# Minibinder design against a caffeic acid 3-O-methyltransferase-like protein

The starting design was an 88-residue helical minibinder, modelled with its first two helices lying against a largely helical patch of a caffeic acid 3-O-methyltransferase-like protein from Impatiens glandulifera. All structures and binding outcomes here were computed, and none was measured.

Target sequence: MAQANNDISLRIIEDKEEENRAYATQLLTSLSLPMTMQAAIDLNVFEIISKAGHGVMLSPLEIVSEIPCKNPIAHVMLERILKLLTSFNVLTTTTTNGEPRYGLAPVAKYFVKNEEGVSFAPFMTAFHDKVMVGSWYHLKKSVVEGGVLIQGTMTCSIEPC

Starting design: GILYKLLILTLLLFLAAIPKELKSGSVSKEDQKRPVKRLVKFFEFMAKISSDEKVKKKAKEMVKYMKENEDEPLQDVVKFLIKVLEKL

Predicted complex (target, then binder):
């Protein structure tokens, strides 16, 4: 009885550590999702799949056929993007005749223009603009060099702002 | 709720960081306007289609500010956006 309780406790501790390692790996690789999302927006991937019809799934070659592109192997790099988005449940996938096909998961609808011509895509694109992304590299300096941050410990009534 | 709080926190980080990026000397005025133009499009649609009158008013305020202040540094546009969102 005491040994069975110890075995259950050890398993719970091991499961928690596995969850923590998985989360750490997600933190390590977390930039790939927003950047791959932006590439898909820029390539019009969500709109192309949506236009094909509700519940329709397209192959990488079918998607590429709607993208103005001179690269004859564009579908190879495109499929890497599709696979990453599928792993985050932004896209869905199925295999038909040995060929993977990709559709929209429910979250992807927010990045397709609705009947009013609105989606989250322009907002995301603004946050991913080169200037906005470039600014992130200065967060360390903002902490270390900021005179305002050094001064920010005073009370509101006496803060010189 | 929680979505606005995360957005405001993100914008506060941008506000602290953007001035240092602009000092790098590689950022043109057109580079600063590019993300603002995309935000204008988004808020123009929100002003037209939102059923929440408070959201409609704030979206119109955002559009007016951004169009009237095209030459403002990007950090000042972000600062104004934070002020508008804090009142929602």
């Amino acid at each position: 009885m005491a040994q069975a309780n110890n075995d259950i406790s050890l398993r719970i501790i091991e499961d928690k550590e596995e969850e923590n390692r998985a989360y750490a790996t997600q933190l390590l690789t977390s930039l790939s999702l927003p950047m791959t999302m932006q590439a898909a927006i820029d390539l019009n991937v969500f709109e192309i799949i949506s236009k094909a019809g509700h519940g329709v799934m397209l192959s990488p070659l079918e998607i590429v056929s709607e993208i103005p592109c001179k690269n004859p192997i564009a579908h190879v790099m495109l499929e890497r993007i599709l696979k990453l988005l599928t792993s985050f449940n932004v896209l869905t996938t199925t295999t038909t005749n040995g060929e993977p096909r990709y559709g929209l998961a429910p979250v992807a609808k927010y990045f397709v223009k609705n009947e009013e011509g609105v989606s989250f895509a322009p907002f995301m694109t603004a946050f991913h603009d080169k200037v906005m992304v470039g600014s992130w590299y200065h967060l360390k300096k903002s902490v270390v060099e900021g005179g305002v941050l050094i001064q920010g410990t005073m009370t509101c009534s006496i803060e010189p702002c | 709720g929680i979505l606005y709080k995360l957005l405001i926190l993100t914008l506060l980080l941008f506000l602290a960081a953007i001035p240092k990026e602009l000092k790098s000397g590689s950022v043109s005025k057109e580079d600063q306007k590019r993300p603002v133009k995309r935000l204008v499009k988004f808020f123009e649609f929100m002003a037209k289609i939102s059923s929440d009158e408070k959201v409609k008013k704030k979206a119109k305020e955002m559009v007016k500010y951004m169009k009237e202040n095209e030459d403002e540094p990007l950090q000042d546009v972000v600062k104004f956006l934070i002020k508008v969102l804090e009142k929602l």

In the binder's first helix, L7, L11 and F14 met target F127, while T10, L13 and F14 lay against target W136. Binder K20 formed a salt bridge with target E145. The second helix ran past target F123, A126 and M132, with a salt bridge from binder R34 to target D129.

Each candidate was compared with the parent sequence, meaning the best design up to that point. Mutation positions always refer to the binder.

## 1. Position 14

Changing F to N at position 14, in the first helix, left predicted affinity about the same. The phenylalanine had touched target F127, M132 and W136. The smaller, polar asparagine lost F127 but hydrogen bonded to target S135 and the M132 backbone, and the binder settled differently. The new bonds may have offset the lost aromatic contact. The mutation was not kept.

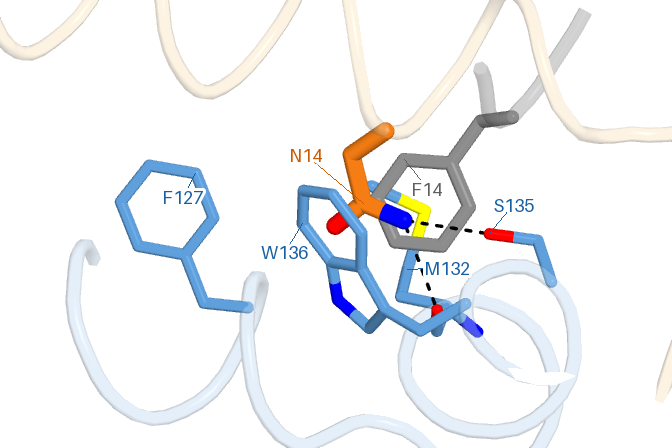
F to N at position 14 near target F127, M132, S135 and W136, with the old binder laid onto the new pose, the old side chain gray, the new one orange and target residues blue. The close-ups each come from a single predicted structure, whose polar contacts are dashed; some don't hold up in repeat predictions, and the text doesn't count them.

## 2. Position 35

With P to V at position 35, the candidate ranked far worse and was dropped. The proline, in the second helix, had rested against target A126, D129 and M132. The model could not place the variant with confidence, so there were no new contacts to explain the loss.

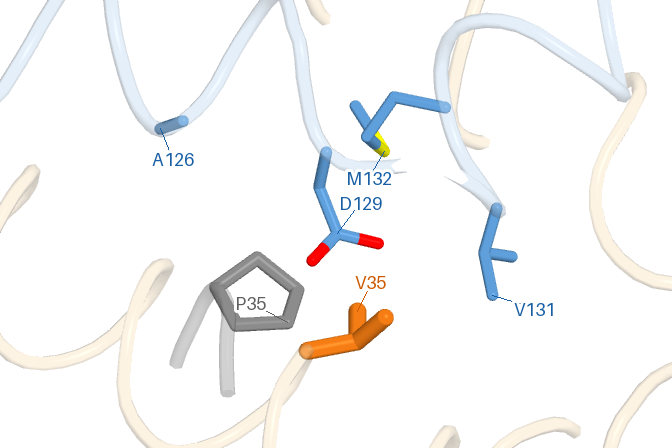
P to V at position 35, with target A126, D129, V131 and M132.

## 3. Position 7

Predicted affinity fell sharply with L to Y at position 7. This first-helix leucine had sat against target F123 and F127, and the variant had no reliable docking arrangement. A larger, rigid ring may have fitted poorly beside those phenylalanines. The parent sequence stayed.

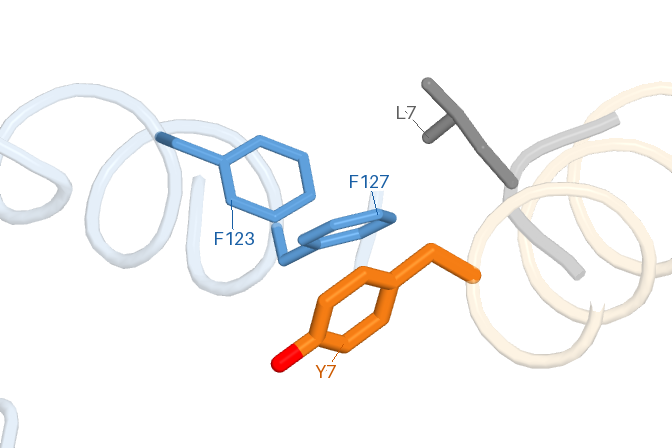
L to Y at position 7, with target F123 and F127.

## 4. Position 38

The mutation R to Y at position 38 ranked about level with the parent sequence. From the second helix, tyrosine kept the arginine's contacts with target T125 and A126 and also reached P122. Either side chain could apparently cover this surface, and the arginine was retained.

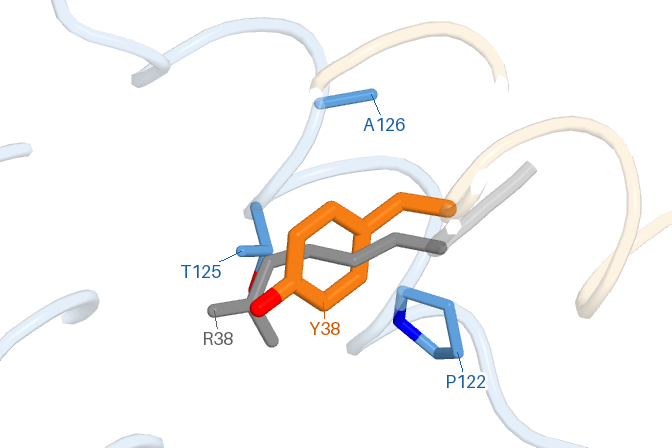
R to Y at position 38, with target P122, T125 and A126.

## 5. Positions 21 and 45

Combining E to H at position 21 with F to A at position 45 made the binder more likely to bind, by the model. In the first helix, the glutamate had touched target G134 and S135 and hydrogen bonded to H138. Histidine lay against all of these and V131, hydrogen bonding to the S135 side chain and the V131 and S135 backbones. In the second helix, alanine still touched target V118, as phenylalanine had.

A compact ring able to donate and accept hydrogen bonds plausibly suited this site, although neither mutation was tested alone. Both entered the parent sequence.

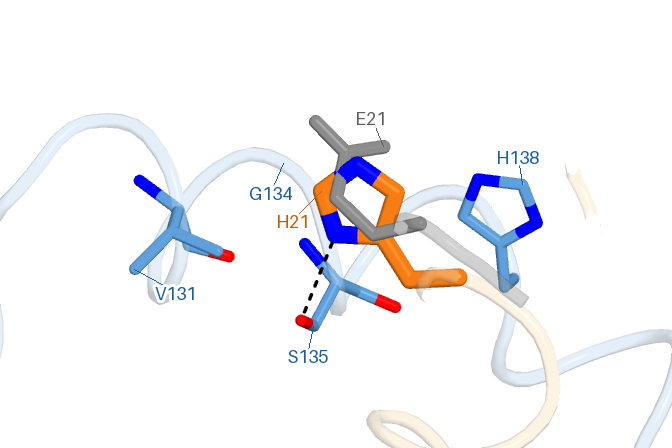
E to H at position 21, with target V131, G134, S135 and H138.

## 6. Positions 14 and 35

Together, F to L at position 14 and P to V at position 35 made no real difference to the ranking. Leucine preserved the contacts with target F127, M132 and W136. Valine kept target D129, V131 and M132 but lost A126. The binder moved, bringing its L3 to target F120 and its T10 from target W136 to F127.

The valine was tolerated here, unlike in candidate 2, suggesting that its effect depended on the surrounding sequence. Neither mutation was carried forward.

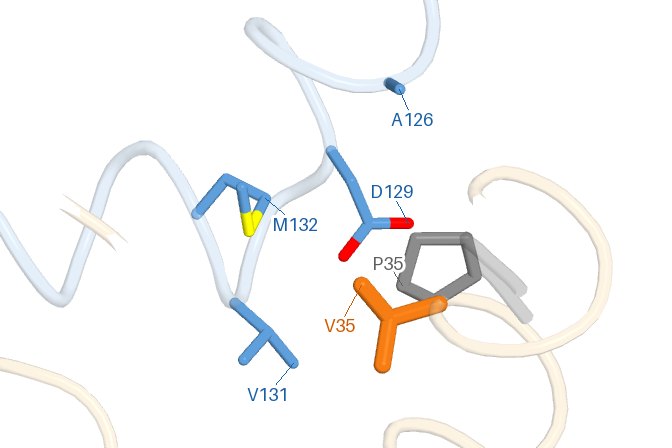
P to V at position 35, with target A126, D129, V131 and M132.

## 7. Position 31

Predicted affinity held steady with D to E at position 31. Both acidic side chains only grazed target D129 and V131 from the second helix, so the extra length probably had little to act on. The parent sequence was unchanged.

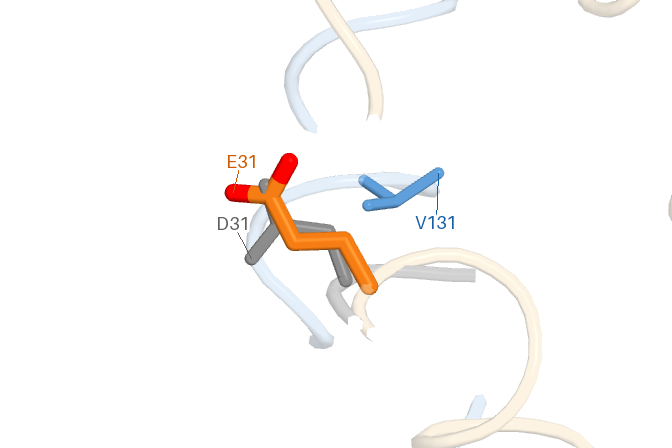
D to E at position 31, with target V131.

## 8. Positions 14 and 31

The candidate carrying F to Y at position 14 and D to E at position 31 ranked worse. Tyrosine kept the phenylalanine's contacts and added hydrogen bonds to target W136, S135 and the F127 backbone, while the glutamate merely brushed target V131. The binder shifted, and its A16 lost a backbone hydrogen bond to target S142.

Since the glutamate alone had been neutral, tyrosine was the likelier cause, though the contacts did not show why. Extra hydrogen bonds were no guarantee of a better prediction, and the pair was dropped.

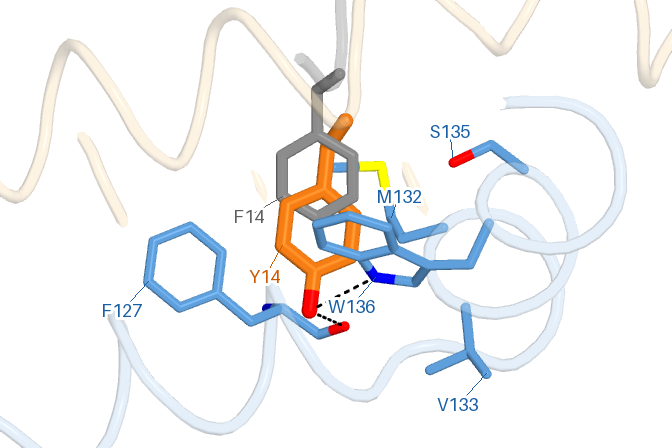
F to Y at position 14, with target F127, M132, S135 and W136.

## 9. Positions 7 and 49

Pairing L to W at position 7 with I to E at position 49 left the binder far less likely to bind, by the model. No dependable complex emerged. Tryptophan may have crowded target F123 and F127, echoing the tyrosine in candidate 3. The second-helix isoleucine had touched target E116 and V118, so a glutamate there could also have met charge repulsion. The effects could not be separated, and neither mutation was kept.

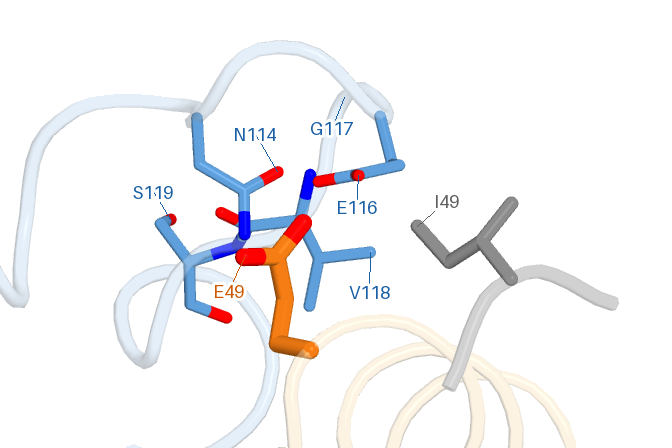
I to E at position 49, with the variant laid onto the earlier design's pose near target E116, V118 and S119.

## 10. Positions 14 and 35

Predicted affinity fell with F to M at position 14 plus P to Y at position 35. Methionine held on to target M132 and W136 but lost F127. Tyrosine touched the same target residues as the proline had: A126, D129, V131 and M132. The binder rearranged much as in candidate 6, which had not lost ground, so the contacts did not clearly explain the decline. The parent sequence stayed.

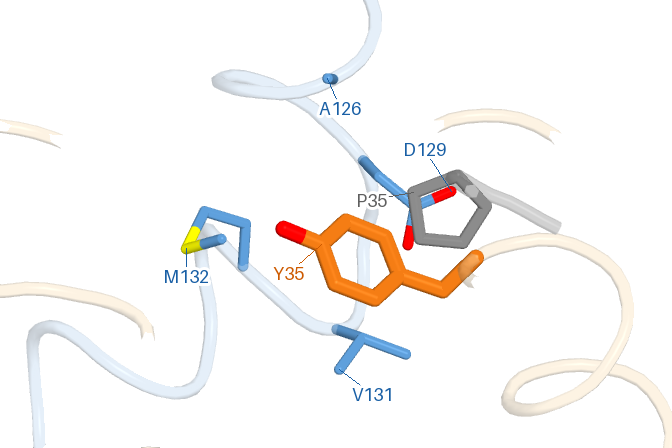
P to Y at position 35, with target A126, D129, V131 and M132.

## 11. Positions 21 and 75

With H to R at position 21 and Q to I at position 75, the candidate ranked far worse. Arginine still lay against target G134, S135 and H138, but lost the V131 contact and the histidine's hydrogen bonds. Position 75, in the fourth helix, had no lasting target contact before or after. This pointed toward the arginine, although an indirect effect of the isoleucine remained possible. Both were discarded.

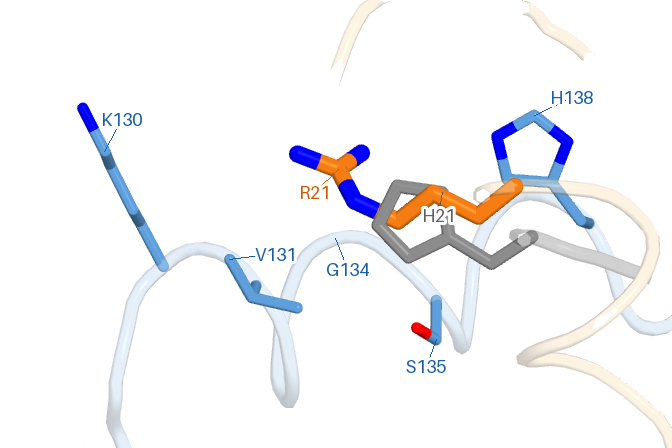
H to R at position 21, with target V131, G134, S135 and H138.

## 12. Position 21

On its own, H to Y at position 21 caused a large fall in predicted affinity. Tyrosine covered target V131, G134, S135 and H138 as histidine had, but made none of its hydrogen bonds, and the binder was displaced. An aromatic ring alone seemed insufficient, so histidine's smaller size and ring nitrogens probably mattered. The histidine stayed.

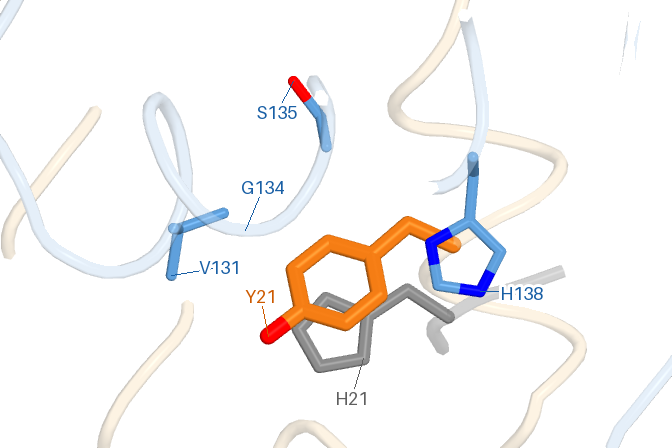
H to Y at position 21, with the old binder laid onto the new pose near target V131, G134, S135 and H138.

## 13. Position 10

The ranking was essentially unchanged by T to I at position 10. Both first-helix side chains touched target W136. Binder L13 regained target L139, while binder L7 lost target F123 and F127. The more hydrophobic residue brought no net benefit and was not kept.

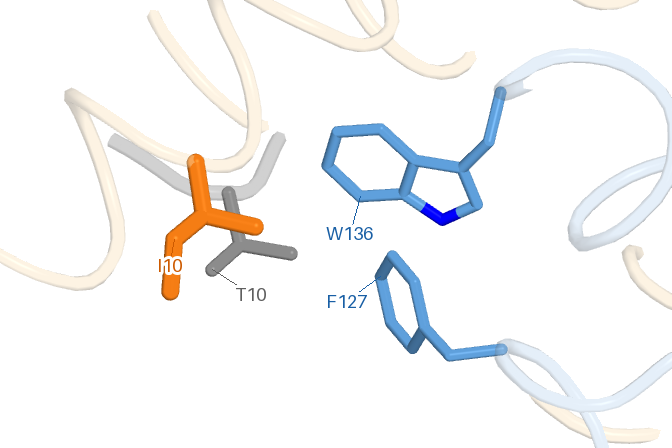
T to I at position 10, with target F127 and W136.

## 14. Positions 14 and 35

Predicted affinity rose when F to N at position 14 was combined with P to V at position 35. Asparagine gave up target F127, stayed against M132 and W136, and hydrogen bonded to S135 and the M132 backbone. Valine kept target D129, V131 and M132 but lost A126. As the binder repositioned, its T10 reached target F127 and its L3 reached F120, while its H21 lost a hydrogen bond to target S135.

Candidate 6 differed only in having leucine at position 14, so asparagine was preferred alongside this valine, perhaps for its hydrogen bonds. Neither mutation had helped the starting design alone, suggesting that they depended on each other or on the mutations from candidate 5. Both joined the parent sequence.

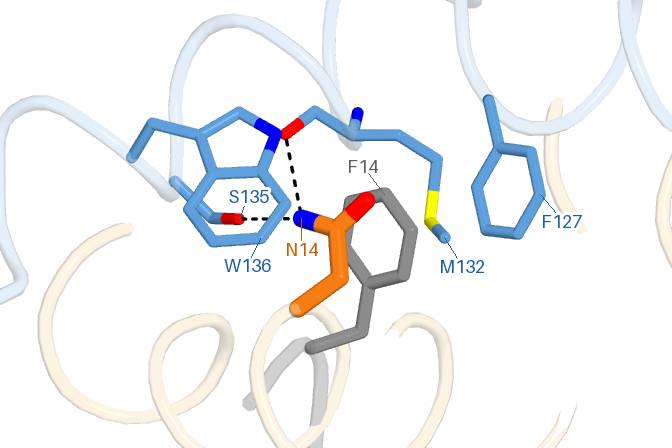
F to N at position 14, with target F127, M132, S135 and W136.

## 15. Position 17

The candidate with A to L at position 17 ranked better. This first-helix alanine had touched only target S135, whereas leucine also reached W136 and L139. The longer nonpolar side chain probably filled spare room beside those hydrophobic residues. Nearby, binder I18 gained target V131 and M132, and binder P19 met target L149. The leucine was carried forward.

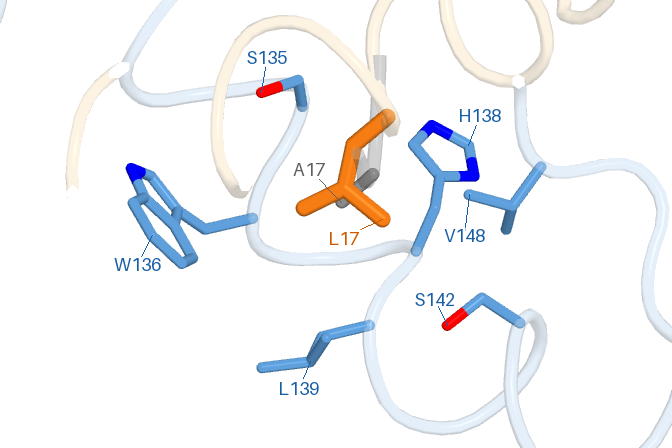
A to L at position 17, with target S135, W136 and L139.

## 16. Position 42

Changing F to M at position 42 left the binder about as likely to bind, by the model. In the second helix, methionine kept target F123 and A126 and traded F127 for P122. A flexible hydrophobic side chain apparently served about as well as the ring. The parent sequence kept its phenylalanine.

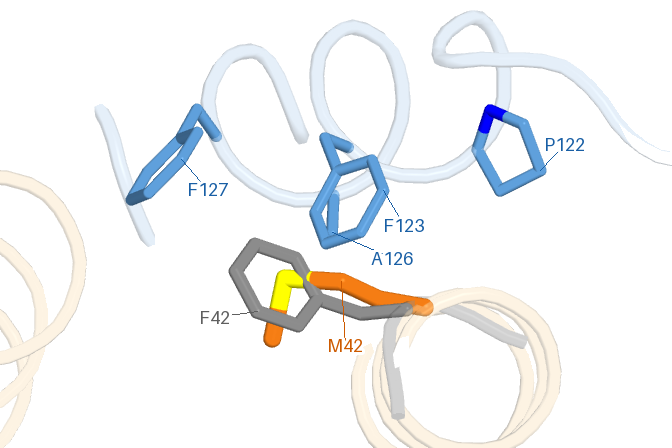
F to M at position 42, with target P122, F123, A126 and F127.

## The final design

Candidate 15 was the best overall, carrying N14, L17, H21, V35 and A45. It ranked far better than the starting design, and its interface was predicted with confidence. Its fourth helix also contributed, with binder K79, I82 and E86 meeting the region around target L149 and Q151.

Final design: GILYKLLILTLLLNLALIPKHLKSGSVSKEDQKRVVKRLVKFFEAMAKISSDEKVKKKAKEMVKYMKENEDEPLQDVVKFLIKVLEKL

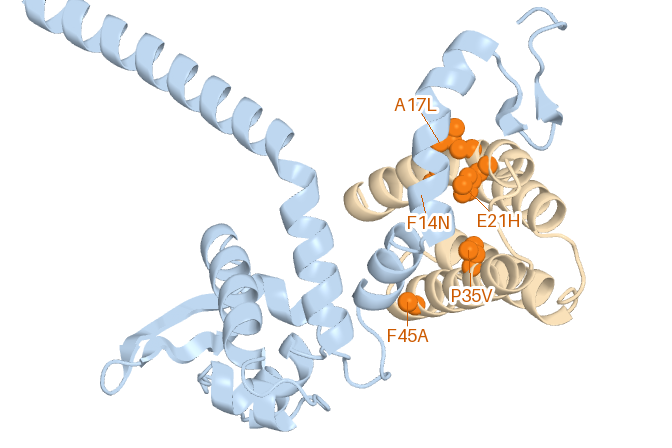
The final complex, with the target pale blue, the binder pale orange and side chains that differ from the start as orange spheres.

## What the target wants from a binder

The predictions favored nonpolar cover over target F123 and F127, supplied by binder L7, L11, F42, M46 and I49, and a leucine at position 17 reaching target W136 and L139. Around target V131 to H138, they favored compact hydrogen-bonding side chains: histidine at position 21, and asparagine at position 14 in the company of V35. Salt bridges from binder K20 to target E145 and from binder R34 and R38 to target D129 flanked these contacts, although R38 had been replaceable in the starting design.

The substitutions tried alone at positions 10, 31, 38 and 42 made little difference. The predictions disfavored large aromatics at position 7, tyrosine at position 21, and valine at position 35 without accompanying changes. Arginine at 21, glutamate at 49, tyrosine or methionine at 14 and tyrosine at 35 also warranted caution, though each was tested only as part of a pair.